# Mutating an antibody Fv against a HicA family toxin

The binder covers a surface of strands, connecting loops and neighboring helix on a HicA family toxin, part of a type II toxin-antitoxin system from a Deltaproteobacteria bacterium. Nothing here was measured: all structures and outcomes are computed predictions.

Target sequence: MCVQRASGNQWKEAVRAFEKAGFRILRRKGSHCLLYKEGGALLIIPVHCAELKIGLLKKEIKKAGLTVEQFKKLL

Starting Fv: VH: EVQLVQSGAEVKKPGESLKISCKGSGYSLTNQYIGWVRQMPGKGLEWMGIIYIGNSDTRYSPSFQGQVTISADKSISTAYLQWSSLKASDTAMYYCARHFGKFSYMEFWGQGTLVTVSS VL: DIQMTQSPSSLSASVGDRVTITCRASQSIDMSLNWYQQKPGKAPKLLIYAGIFEYSGVPSRFSGSGSGTDFTLTISSLQPEDFATYYCQQNSSLPLTFGQGTKVEVK

A model of the two together, with the target as the first chain:
């Protein structure tokens, strides 16, 4: 579950970072967005979250084939 | 239409070897993840492992590590499940299925291969 | 390993009933939960993925809900073709694991 903070734009920044890594939005339903890259994992990103900490994304970052440091550079 | 076609049913004796196959019909599996699932008679589904056809990168469930070999031949879009020495407890239905991407849901399933190992 | 426990193991229902099947993970799997339907002698078929997303061609009476450790598959109005065994499966971590199954039988 996500917590609202600062206009709720952190998930958009996370999605953009994954897009820079070659992922595309596949589908969105309710409070979740699916991202996919051929040959890679299906990422499940909570959206409309006020607070989307790197810790909450840690699994998705790893599934994307990225280190947390690499992900931060795409932000 | 994506279709996975598995090799036919097998009746074997304990100690014999066996290799069953799973082939993509009309579609290349080169960039695809193929998983294997066991279903013992009257029982539920058990994930055995997964292979990326393109480079044969393979991961096993700990319950099956060292018990079977999962392999692939990308030139003919085929994945394999293999035993070096069958046991009666290997009697089961074996399914292959294509994972959507790496370690995600299994969307296309083969028809199953019934393996019967009788003493 | 993450254990998946389904409840109930079986149930009897009539056409038109609302059927609810639950699945509990031994630790949080976020939304990494899939639902499959299997009829006797047939391969499983995917119904729901990522907890809530209906797979292509799946009738609208099937819906998934939940997150974290507790998940539900709901059939809003059971049809004759829905008598089958249903399995949940987590794909949060390896090994991928299935629940033990829920058999939905005619009453």
């Amino acid at each position: 579950m996500c917590v609202q903070r600062a206009s709720g734009n952190q998930w958009k920044e996370a999605v953009r970072a994954f897009e820079k890594a070659g992922f595309r939005i596949l589908r969105r339903k309710g409070s979740h967005c699916l991202l996919y890259k051929e040959g890679g994992a299906l990422l499940i990103i909570p959206v409309h979250c006020a607070e989307l900490k790197i810790g909450l994304l840690k699994k998705e970052i790893k599934k994307a084939g990225l280190t947390v440091e690499q992900f931060k550079k795409l932000l | 239409e994506v279709q996975l076609v598995q090799s036919g049913a097998e009746v074997k004796k304990p100690g014999e070897s066996l290799k069953i196959s799973c082939k993509g019909s009309g579609y290349s599996l080169t960039n695809q993840y193929i998983g294997w699932v066991r279903q013992m008679p009257g029982k539920g589904l058990e994930w055995m492992g997964i292979i990326y056809i393109g480079n044969s990168d393979t991961r096993y469930s700990p319950s099956f590590q060292g018990q079977v070999t999962i392999s692939a031949d990308k030139s003919i879009s085929t994945a394999y499940l293999q035993w070096s020495s069958l046991k009666a407890s290997d009697t089961a239905m074996y399914y292959c299925a294509r994972h959507f991407g790496k370690f995600s849901y299994m969307e296309f399933w083969g028809q199953g291969t019934l393996v019967t190992v009788s003493s | 390993d993450i254990q998946m426990t389904q409840s109930p193991s079986s149930l009897s229902a009539s056409v038109g009933d609302r059927v609810t099947i639950t699945c509990r993970a031994s630790q949080s799997i976020d939304m990494s939960l899939n639902w499959y339907q299997q009829k006797p002698g047939k391969a499983p078929k995917l119904l729901i993925y990522a907890g809530i997303f209906e797979y292509s061609g799946v009738p609208s009476r099937f819906s998934g809900s939940g997150s974290g450790t507790d998940f539900t598959l709901t059939i809003s109005s059971l049809q004759p073709e829905d008598f089958a065994t249903y399995y949940c499966q987590q794909n949060s971590s390896l090994p991928l694991t299935f629940g033990q199954g829920t058999k939905v039988e005619v009453k």

Binder residues are marked HC (heavy chain) or LC (light chain) and numbered sequentially along each chain; unmarked residues belong to the target. Each round mutates the reference, the best design so far, and is judged against it.

## Round 1: LC Ile52→Tyr

Problem: What does tyrosine do at this CDR-L2 position?

Solution: It is predicted to stabilize the complex. Isoleucine contacts only Lys29. Tyrosine retains that packing and backbone hydrogen bond, adds hydrogen bonds to the backbones of Lys29, Ser31 and His32, and both packs against and hydrogen-bonds to His32. Its hydroxyl-tipped ring seems suited to this polar turn. Although HC Phe100 loses contact with Leu42, this becomes the reference.

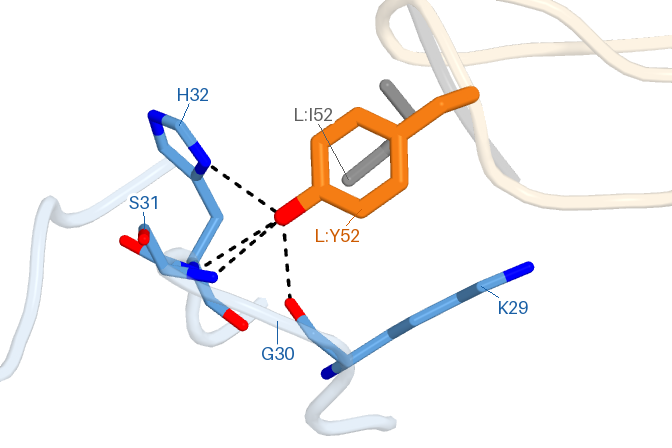
LC Ile52→Tyr beside target residues Lys29 to His32, with the old side chain gray, the new orange and the target's residues blue. Here and below, any dashes link polar atoms that lie close in one sampled model; some don't hold up in repeat predictions, and the text doesn't count them.

## Round 2: LC Phe53→Glu

Problem: How does an acid fare at the next CDR-L2 position?

Solution: The mutation is computed to be strongly unfavorable. Phenylalanine lies against Arg27, Arg28, Lys29, His32 and Leu34, whereas the mutant has no reliable placement. Despite the positive charges nearby, this patch apparently wants a broad nonpolar face.

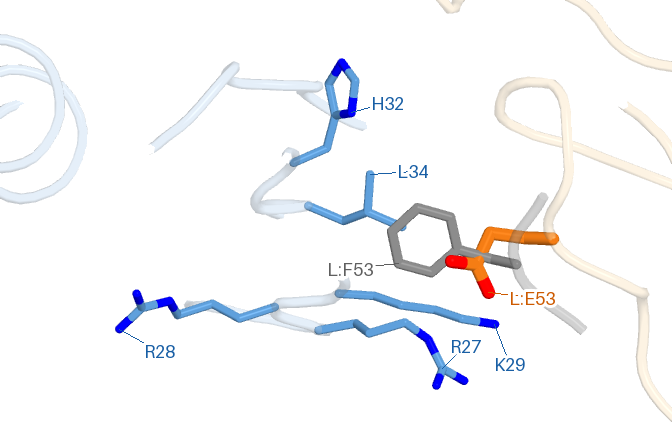
LC Phe53→Glu with Arg27, Arg28, Lys29, His32 and Leu34.

## Round 3: HC Gly101→Tyr, LC Ser32→Phe, LC Phe53→Arg, LC Ser92→Ala

Problem: What follows from changing CDR-H3 and all three LC CDRs together?

Solution: The design underperforms badly in silico, and it docks differently. LC Arg53 leaves the phenylalanine's patch to pair with Glu19. LC Phe32 lies against Ile25 to Arg28 and Cys33, LC Ala92 trades a Lys59 hydrogen bond for Arg28 packing, and HC Tyr101 meets Leu26, Tyr36 and Leu42. Losing LC Phe53 is a plausible cause, but is not isolated.

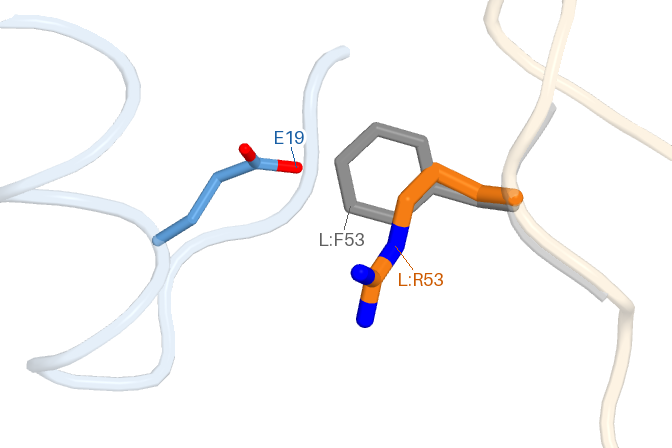
LC Phe53→Arg with Glu19, the two binders superimposed.

## Round 4: HC Gly101→Leu, HC Lys102→Arg, LC Tyr49→Phe, LC Phe53→Ile

Problem: What do these mutations in CDR-H3, the LC framework and CDR-L2 do?

Solution: Together they are predicted to be highly deleterious, leaving the docking uncertain. LC position 49 gives up the hydroxyl that can hydrogen-bond to Arg27, LC position 53 loses its ring, and CDR-H3 grows bulkier near Gly40. Their effects cannot be separated.

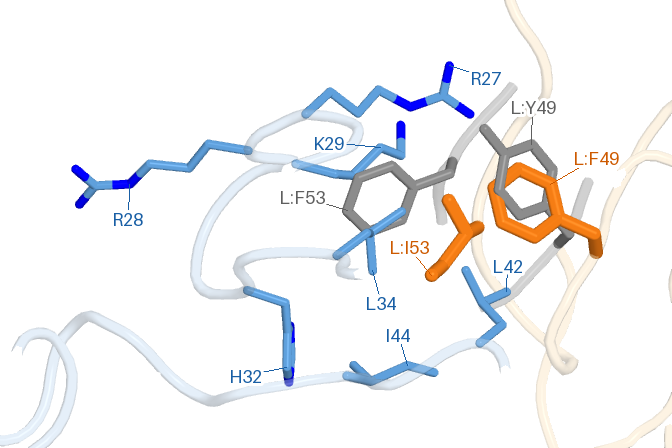
LC Phe53→Ile and LC Tyr49→Phe with Arg27 to Lys29, His32, Leu34, Leu42 and Ile44.

## Round 5: LC Phe53→Val

Problem: How does a small hydrophobic residue compare here?

Solution: Valine is predicted to destabilize the complex severely, and no dependable pose emerges. It probably cannot span the five residues that phenylalanine covers, so hydrophobicity alone seems insufficient.

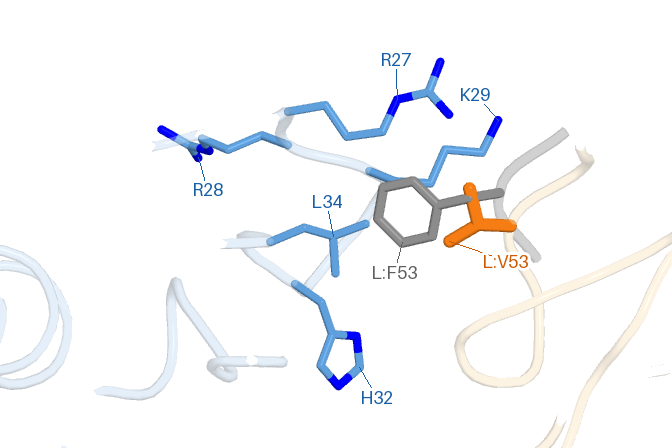
LC Phe53→Val with Arg27, Arg28, Lys29, His32 and Leu34.

## Round 6: HC Gly101→Ala

Problem: What does one added methyl group do in CDR-H3?

Solution: It is predicted to be neutral. Glycine only grazes Tyr36 and Gly40, while alanine rests on Tyr36, Ala41 and Leu42. HC Lys102 loses its Ala41 packing, which may cancel the gain. The reference stays.

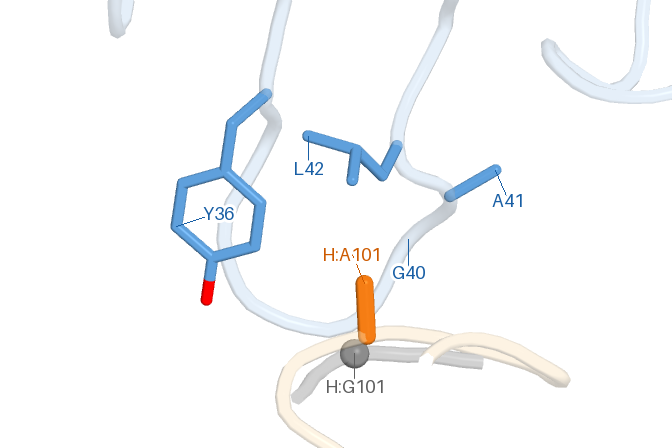
HC Gly101→Ala with Tyr36, Gly40, Ala41 and Leu42.

## Round 7: HC Gly101→Met

Problem: What about a long, flexible side chain there?

Solution: Methionine underperforms in silico. It reaches Tyr36, Glu38, Gly40 and Ala41, and other binder residues gain packing on Leu42 and Leu34, while HC Lys102 again loses Ala41. The contacts do not explain the result, though the site may favor small residues.

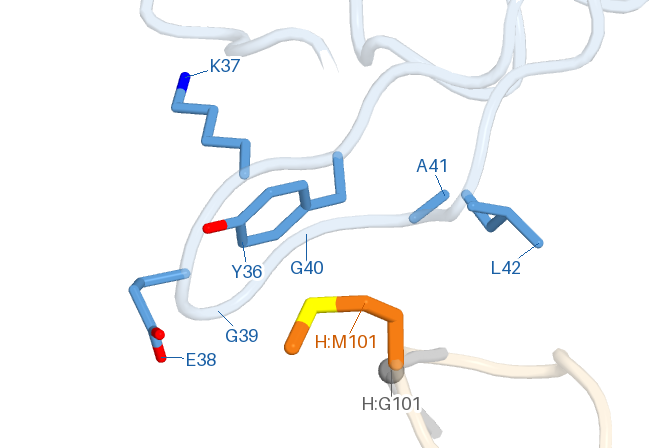
HC Gly101→Met with target residues Tyr36 to Leu42.

## Round 8: HC Phe100→His

Problem: How does a different ring fare in CDR-H3?

Solution: The mutation is computed to be unfavorable. Phenylalanine covers Leu26 and Tyr36, but histidine keeps only Tyr36. A smaller, more polar ring is probably a poorer match for this hydrophobic patch.

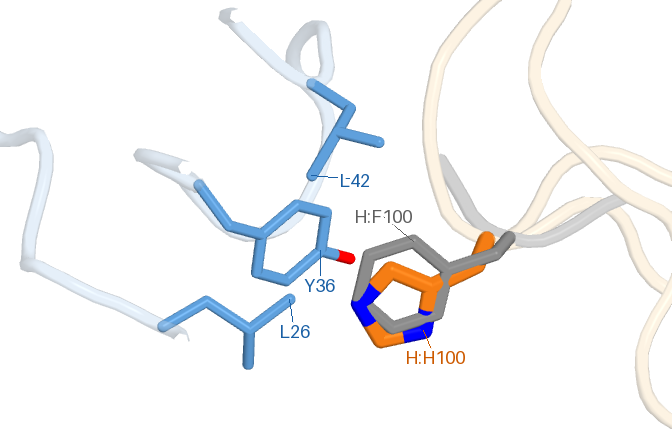
HC Phe100→His with Leu26, Tyr36 and Leu42.

## Round 9: LC Ser92→Lys

Problem: What does a positive charge do in CDR-L3?

Solution: It is predicted to destabilize the complex. Serine hydrogen-bonds to Lys59 on the target's helix. Lysine packs against that residue instead, bringing two positive charges together, and repulsion is the likely cost.

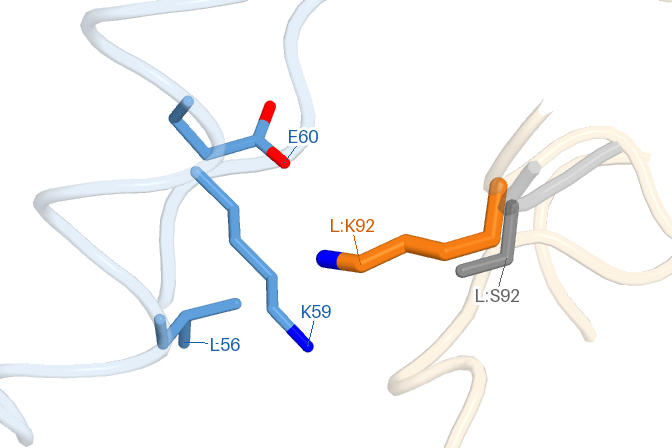
LC Ser92→Lys with Leu56, Lys59 and Glu60.

## Round 10: HC Lys102→Tyr

Problem: How does tyrosine compare with this CDR-H3 lysine?

Solution: The swap is predicted to be deleterious. The backbone-to-backbone hydrogen bond with Gly40 survives, but the Ala41 packing disappears and the ring finds no replacement. That contact also vanishes in neutral round 6, so its loss is at most a partial explanation.

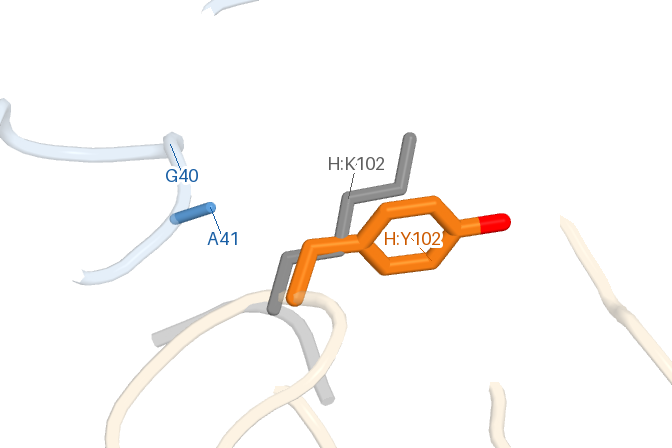
HC Lys102→Tyr with Gly40 and Ala41.

## Round 11: LC Met31→Lys

Problem: What happens when this CDR-L1 side chain becomes charged?

Solution: The mutant underperforms in silico. Both side chains lie on His32 and Ile44, so the contacts alone give no reason. Holding a charge against hydrophobic Ile44 may carry a desolvation cost.

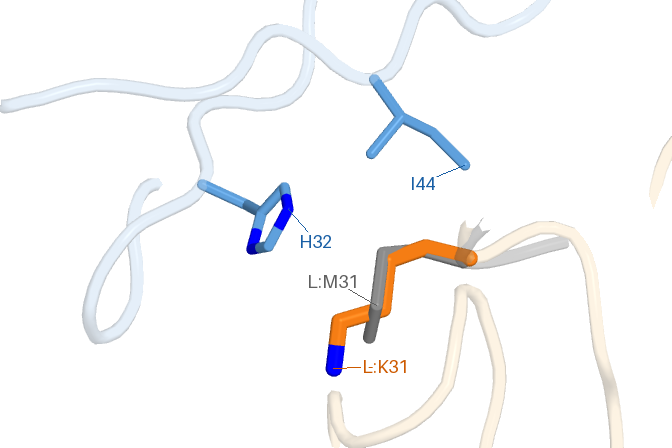
LC Met31→Lys with His32 and Ile44.

## Round 12: HC Gly101→Ala, LC Gly51→Ala, LC Tyr52→Ser, LC Ser92→Asp

Problem: How do these mutations in CDR-H3, CDR-L2 and CDR-L3 add up?

Solution: The combination is predicted to be neutral. LC Ser52 keeps only the backbone hydrogen bond to Lys29, while LC Asp92 replaces serine's hydrogen bond with a salt bridge to Lys59. HC Ala101 packs as in round 6, and LC Ala51 makes no lasting contact. Gains and losses may balance, and none of these mutations is kept.

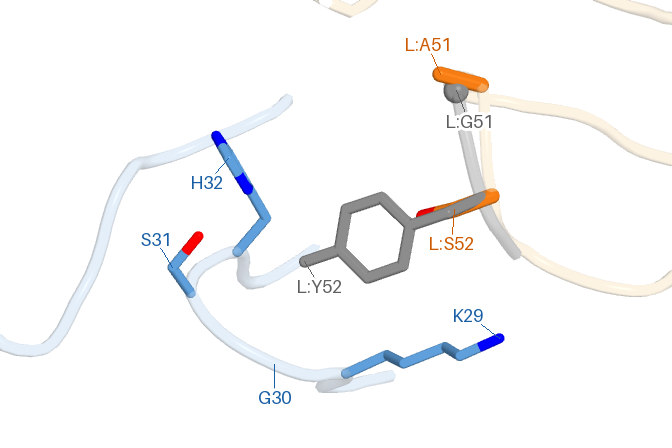
LC Tyr52→Ser and LC Gly51→Ala with Lys29 to His32.

## Round 13: LC Ser32→Tyr

Problem: What does a much larger residue do at this CDR-L1 position?

Solution: Tyrosine is computed to be favorable. Serine merely brushes Ile44. Tyrosine packs against Ile44, Lys59, Glu60 and Lys63 and hydrogen-bonds to Glu60 and the Ile44 backbone, apparently bridging strand and helix. LC Asn91 and LC Ser92 gain backbone hydrogen bonds to Lys63, although LC Asp30 now sits near like-charged Glu60. This becomes the reference.

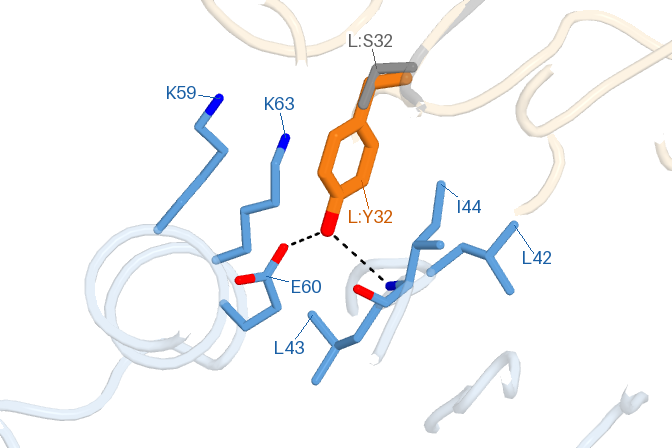
LC Ser32→Tyr with Leu42 to Ile44, Lys59, Glu60 and Lys63.

## Round 14: LC Ser92→Tyr

Problem: What does tyrosine do in CDR-L3?

Solution: In silico, it performs on a par with the reference, which stays. It packs on Lys59 and makes backbone hydrogen bonds with Lys59 and Lys63. However, LC Asp30 loses its salt bridge to Lys59 and LC Tyr32 its packing there, suggesting that Lys59 simply changes partners.

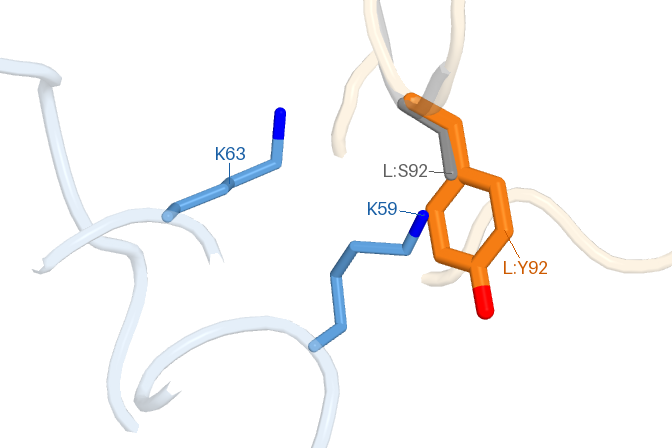
LC Ser92→Tyr with Lys59 and Lys63.

## Round 15: HC Gln32→Ser, HC Tyr33→Phe, HC Gly101→Ala, LC Ser92→Asp

Problem: What is the joint effect of these mutations in CDR-H1, CDR-H3 and CDR-L3?

Solution: The design outperforms the reference in silico and replaces it. LC Asp92 forms salt bridges with both Lys59 and Lys63, and HC Ala101 rests on Tyr36, Ala41 and Leu42. HC Phe33 gives up a hydrogen bond to the Gly39 backbone but still packs there, joined by HC Tyr52. HC position 32 has no stable contact either way. LC Tyr32 loses Lys59 packing, and LC Asn91 its Lys63 bond. Charge pairing may drive the gain, but no single mutation can be credited.

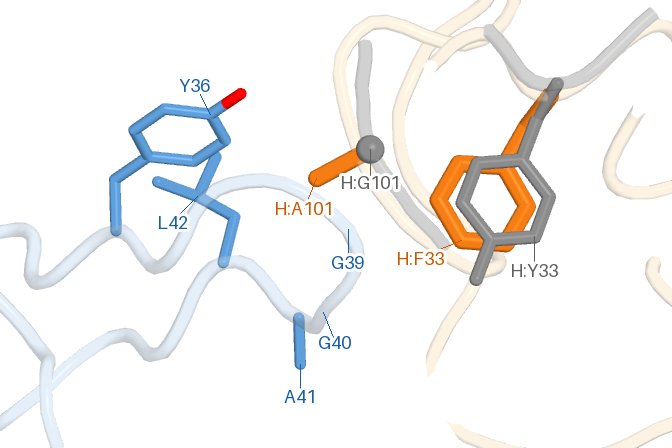
HC Gly101→Ala and HC Tyr33→Phe with Tyr36 and Gly39 to Leu42.

## Round 16: HC Asn31→Pro, HC Tyr52→Phe, LC Ala50→Thr, LC Tyr52→Gly

Problem: How does this set in CDR-H1, CDR-H2 and CDR-L2 fare?

Solution: It is predicted to destabilize the complex. HC Pro31 loses asparagine's hydrogen bond to Glu38, HC Phe52 no longer rests on Gly39, and LC Gly52 retains only the backbone bond to Lys29. LC Asp92 also loses its Lys63 salt bridge. LC Thr50 adds Leu34 to its Ile44 packing, but the combined losses seem to weigh more.

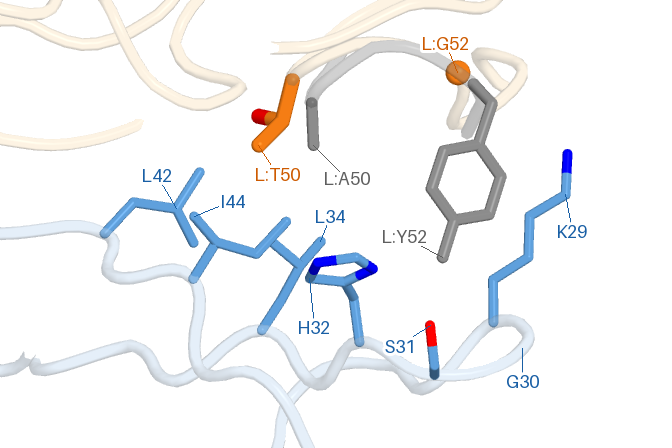
LC Tyr52→Gly and LC Ala50→Thr with Lys29 to His32, Leu34, Leu42 and Ile44.

## Round 17: HC Phe100→Asp, LC Tyr32→Lys, LC Phe53→Met, LC Asp92→Ala

Problem: What happens when CDR-H3 and each LC CDR change this way?

Solution: The set is computed to be very unfavorable, and the binder cannot be placed with confidence. Three packing rings disappear, along with the acid that pairs with Lys59 and Lys63. Any of these losses could contribute.

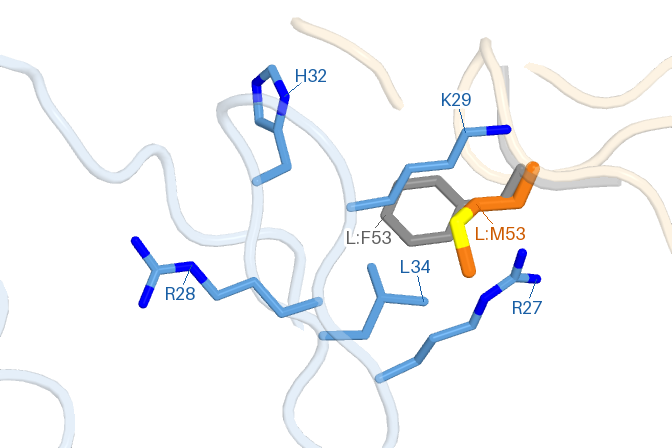
LC Phe53→Met, laid onto the reference pose, with Arg27 to Lys29, His32 and Leu34.

## Round 18: LC Tyr32→Trp

Problem: How does tryptophan compare with this CDR-L1 tyrosine?

Solution: It is predicted to be severely deleterious, with no trustworthy pose. Tyrosine fits among Ile44, Glu60 and Lys63 and makes hydrogen bonds there. Tryptophan lacks the hydroxyl and may be too wide for the gap.

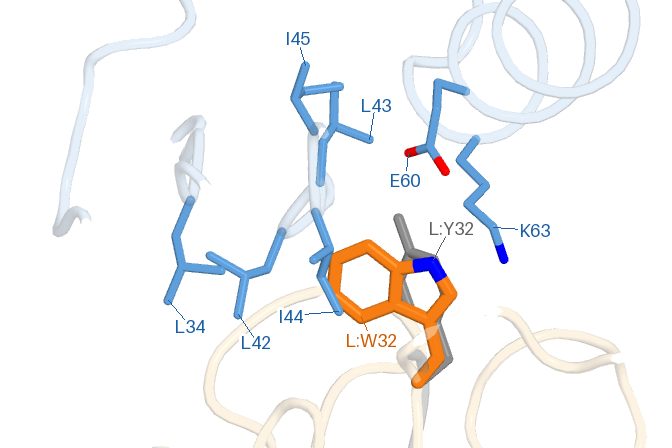
LC Tyr32→Trp, laid onto the reference pose, with Leu34, Leu42 to Ile45, Glu60 and Lys63.

## The overall best design

The round 15 design greatly outperforms the start in silico, and its interface is predicted with confidence. It carries HC Gln32→Ser, HC Tyr33→Phe, HC Gly101→Ala, LC Ser32→Tyr, LC Ile52→Tyr and LC Ser92→Asp.

Final Fv: VH: EVQLVQSGAEVKKPGESLKISCKGSGYSLTNSFIGWVRQMPGKGLEWMGIIYIGNSDTRYSPSFQGQVTISADKSISTAYLQWSSLKASDTAMYYCARHFAKFSYMEFWGQGTLVTVSS VL: DIQMTQSPSSLSASVGDRVTITCRASQSIDMYLNWYQQKPGKAPKLLIYAGYFEYSGVPSRFSGSGSGTDFTLTISSLQPEDFATYYCQQNDSLPLTFGQGTKVEVK

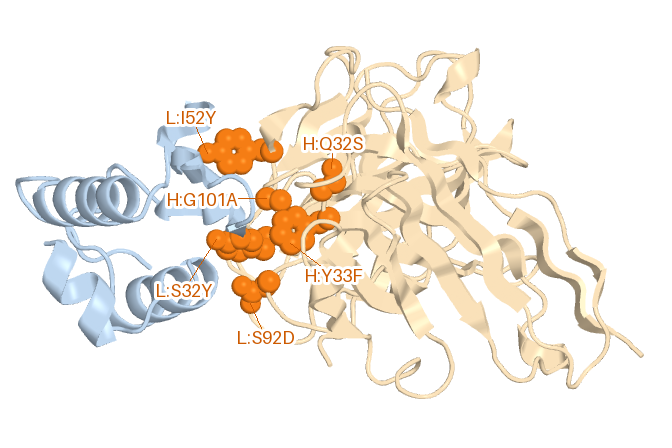
The final complex, with the target pale blue, the binder pale orange and side chains that differ from the start as orange spheres.

## What this target wants

The predictions favor well-fitted aromatic rings. LC Phe53 covers Arg27 to Lys29, His32 and Leu34, and every design replacing it fares far worse. LC Tyr32 links Ile44 to the helix, LC Tyr52 hydrogen-bonds along the Lys29 to His32 turn, and HC Phe100 covers Leu26, Tyr36 and Leu42.

Around these, the predictions favor uncharged LC Met31 on Ile44, glycine or alanine at HC position 101, and lysine over tyrosine at HC position 102. Acids complement the target's basic residues: LC Glu54, never varied, pairs with Arg27 and Lys29, and LC Asp92, tested only in combinations, pairs with Lys59 and Lys63.

They argue against lysine beside Lys59 or Ile44, histidine at HC position 100, methionine at HC position 101, tryptophan at LC position 32 and, above all, giving up the ring at LC position 53.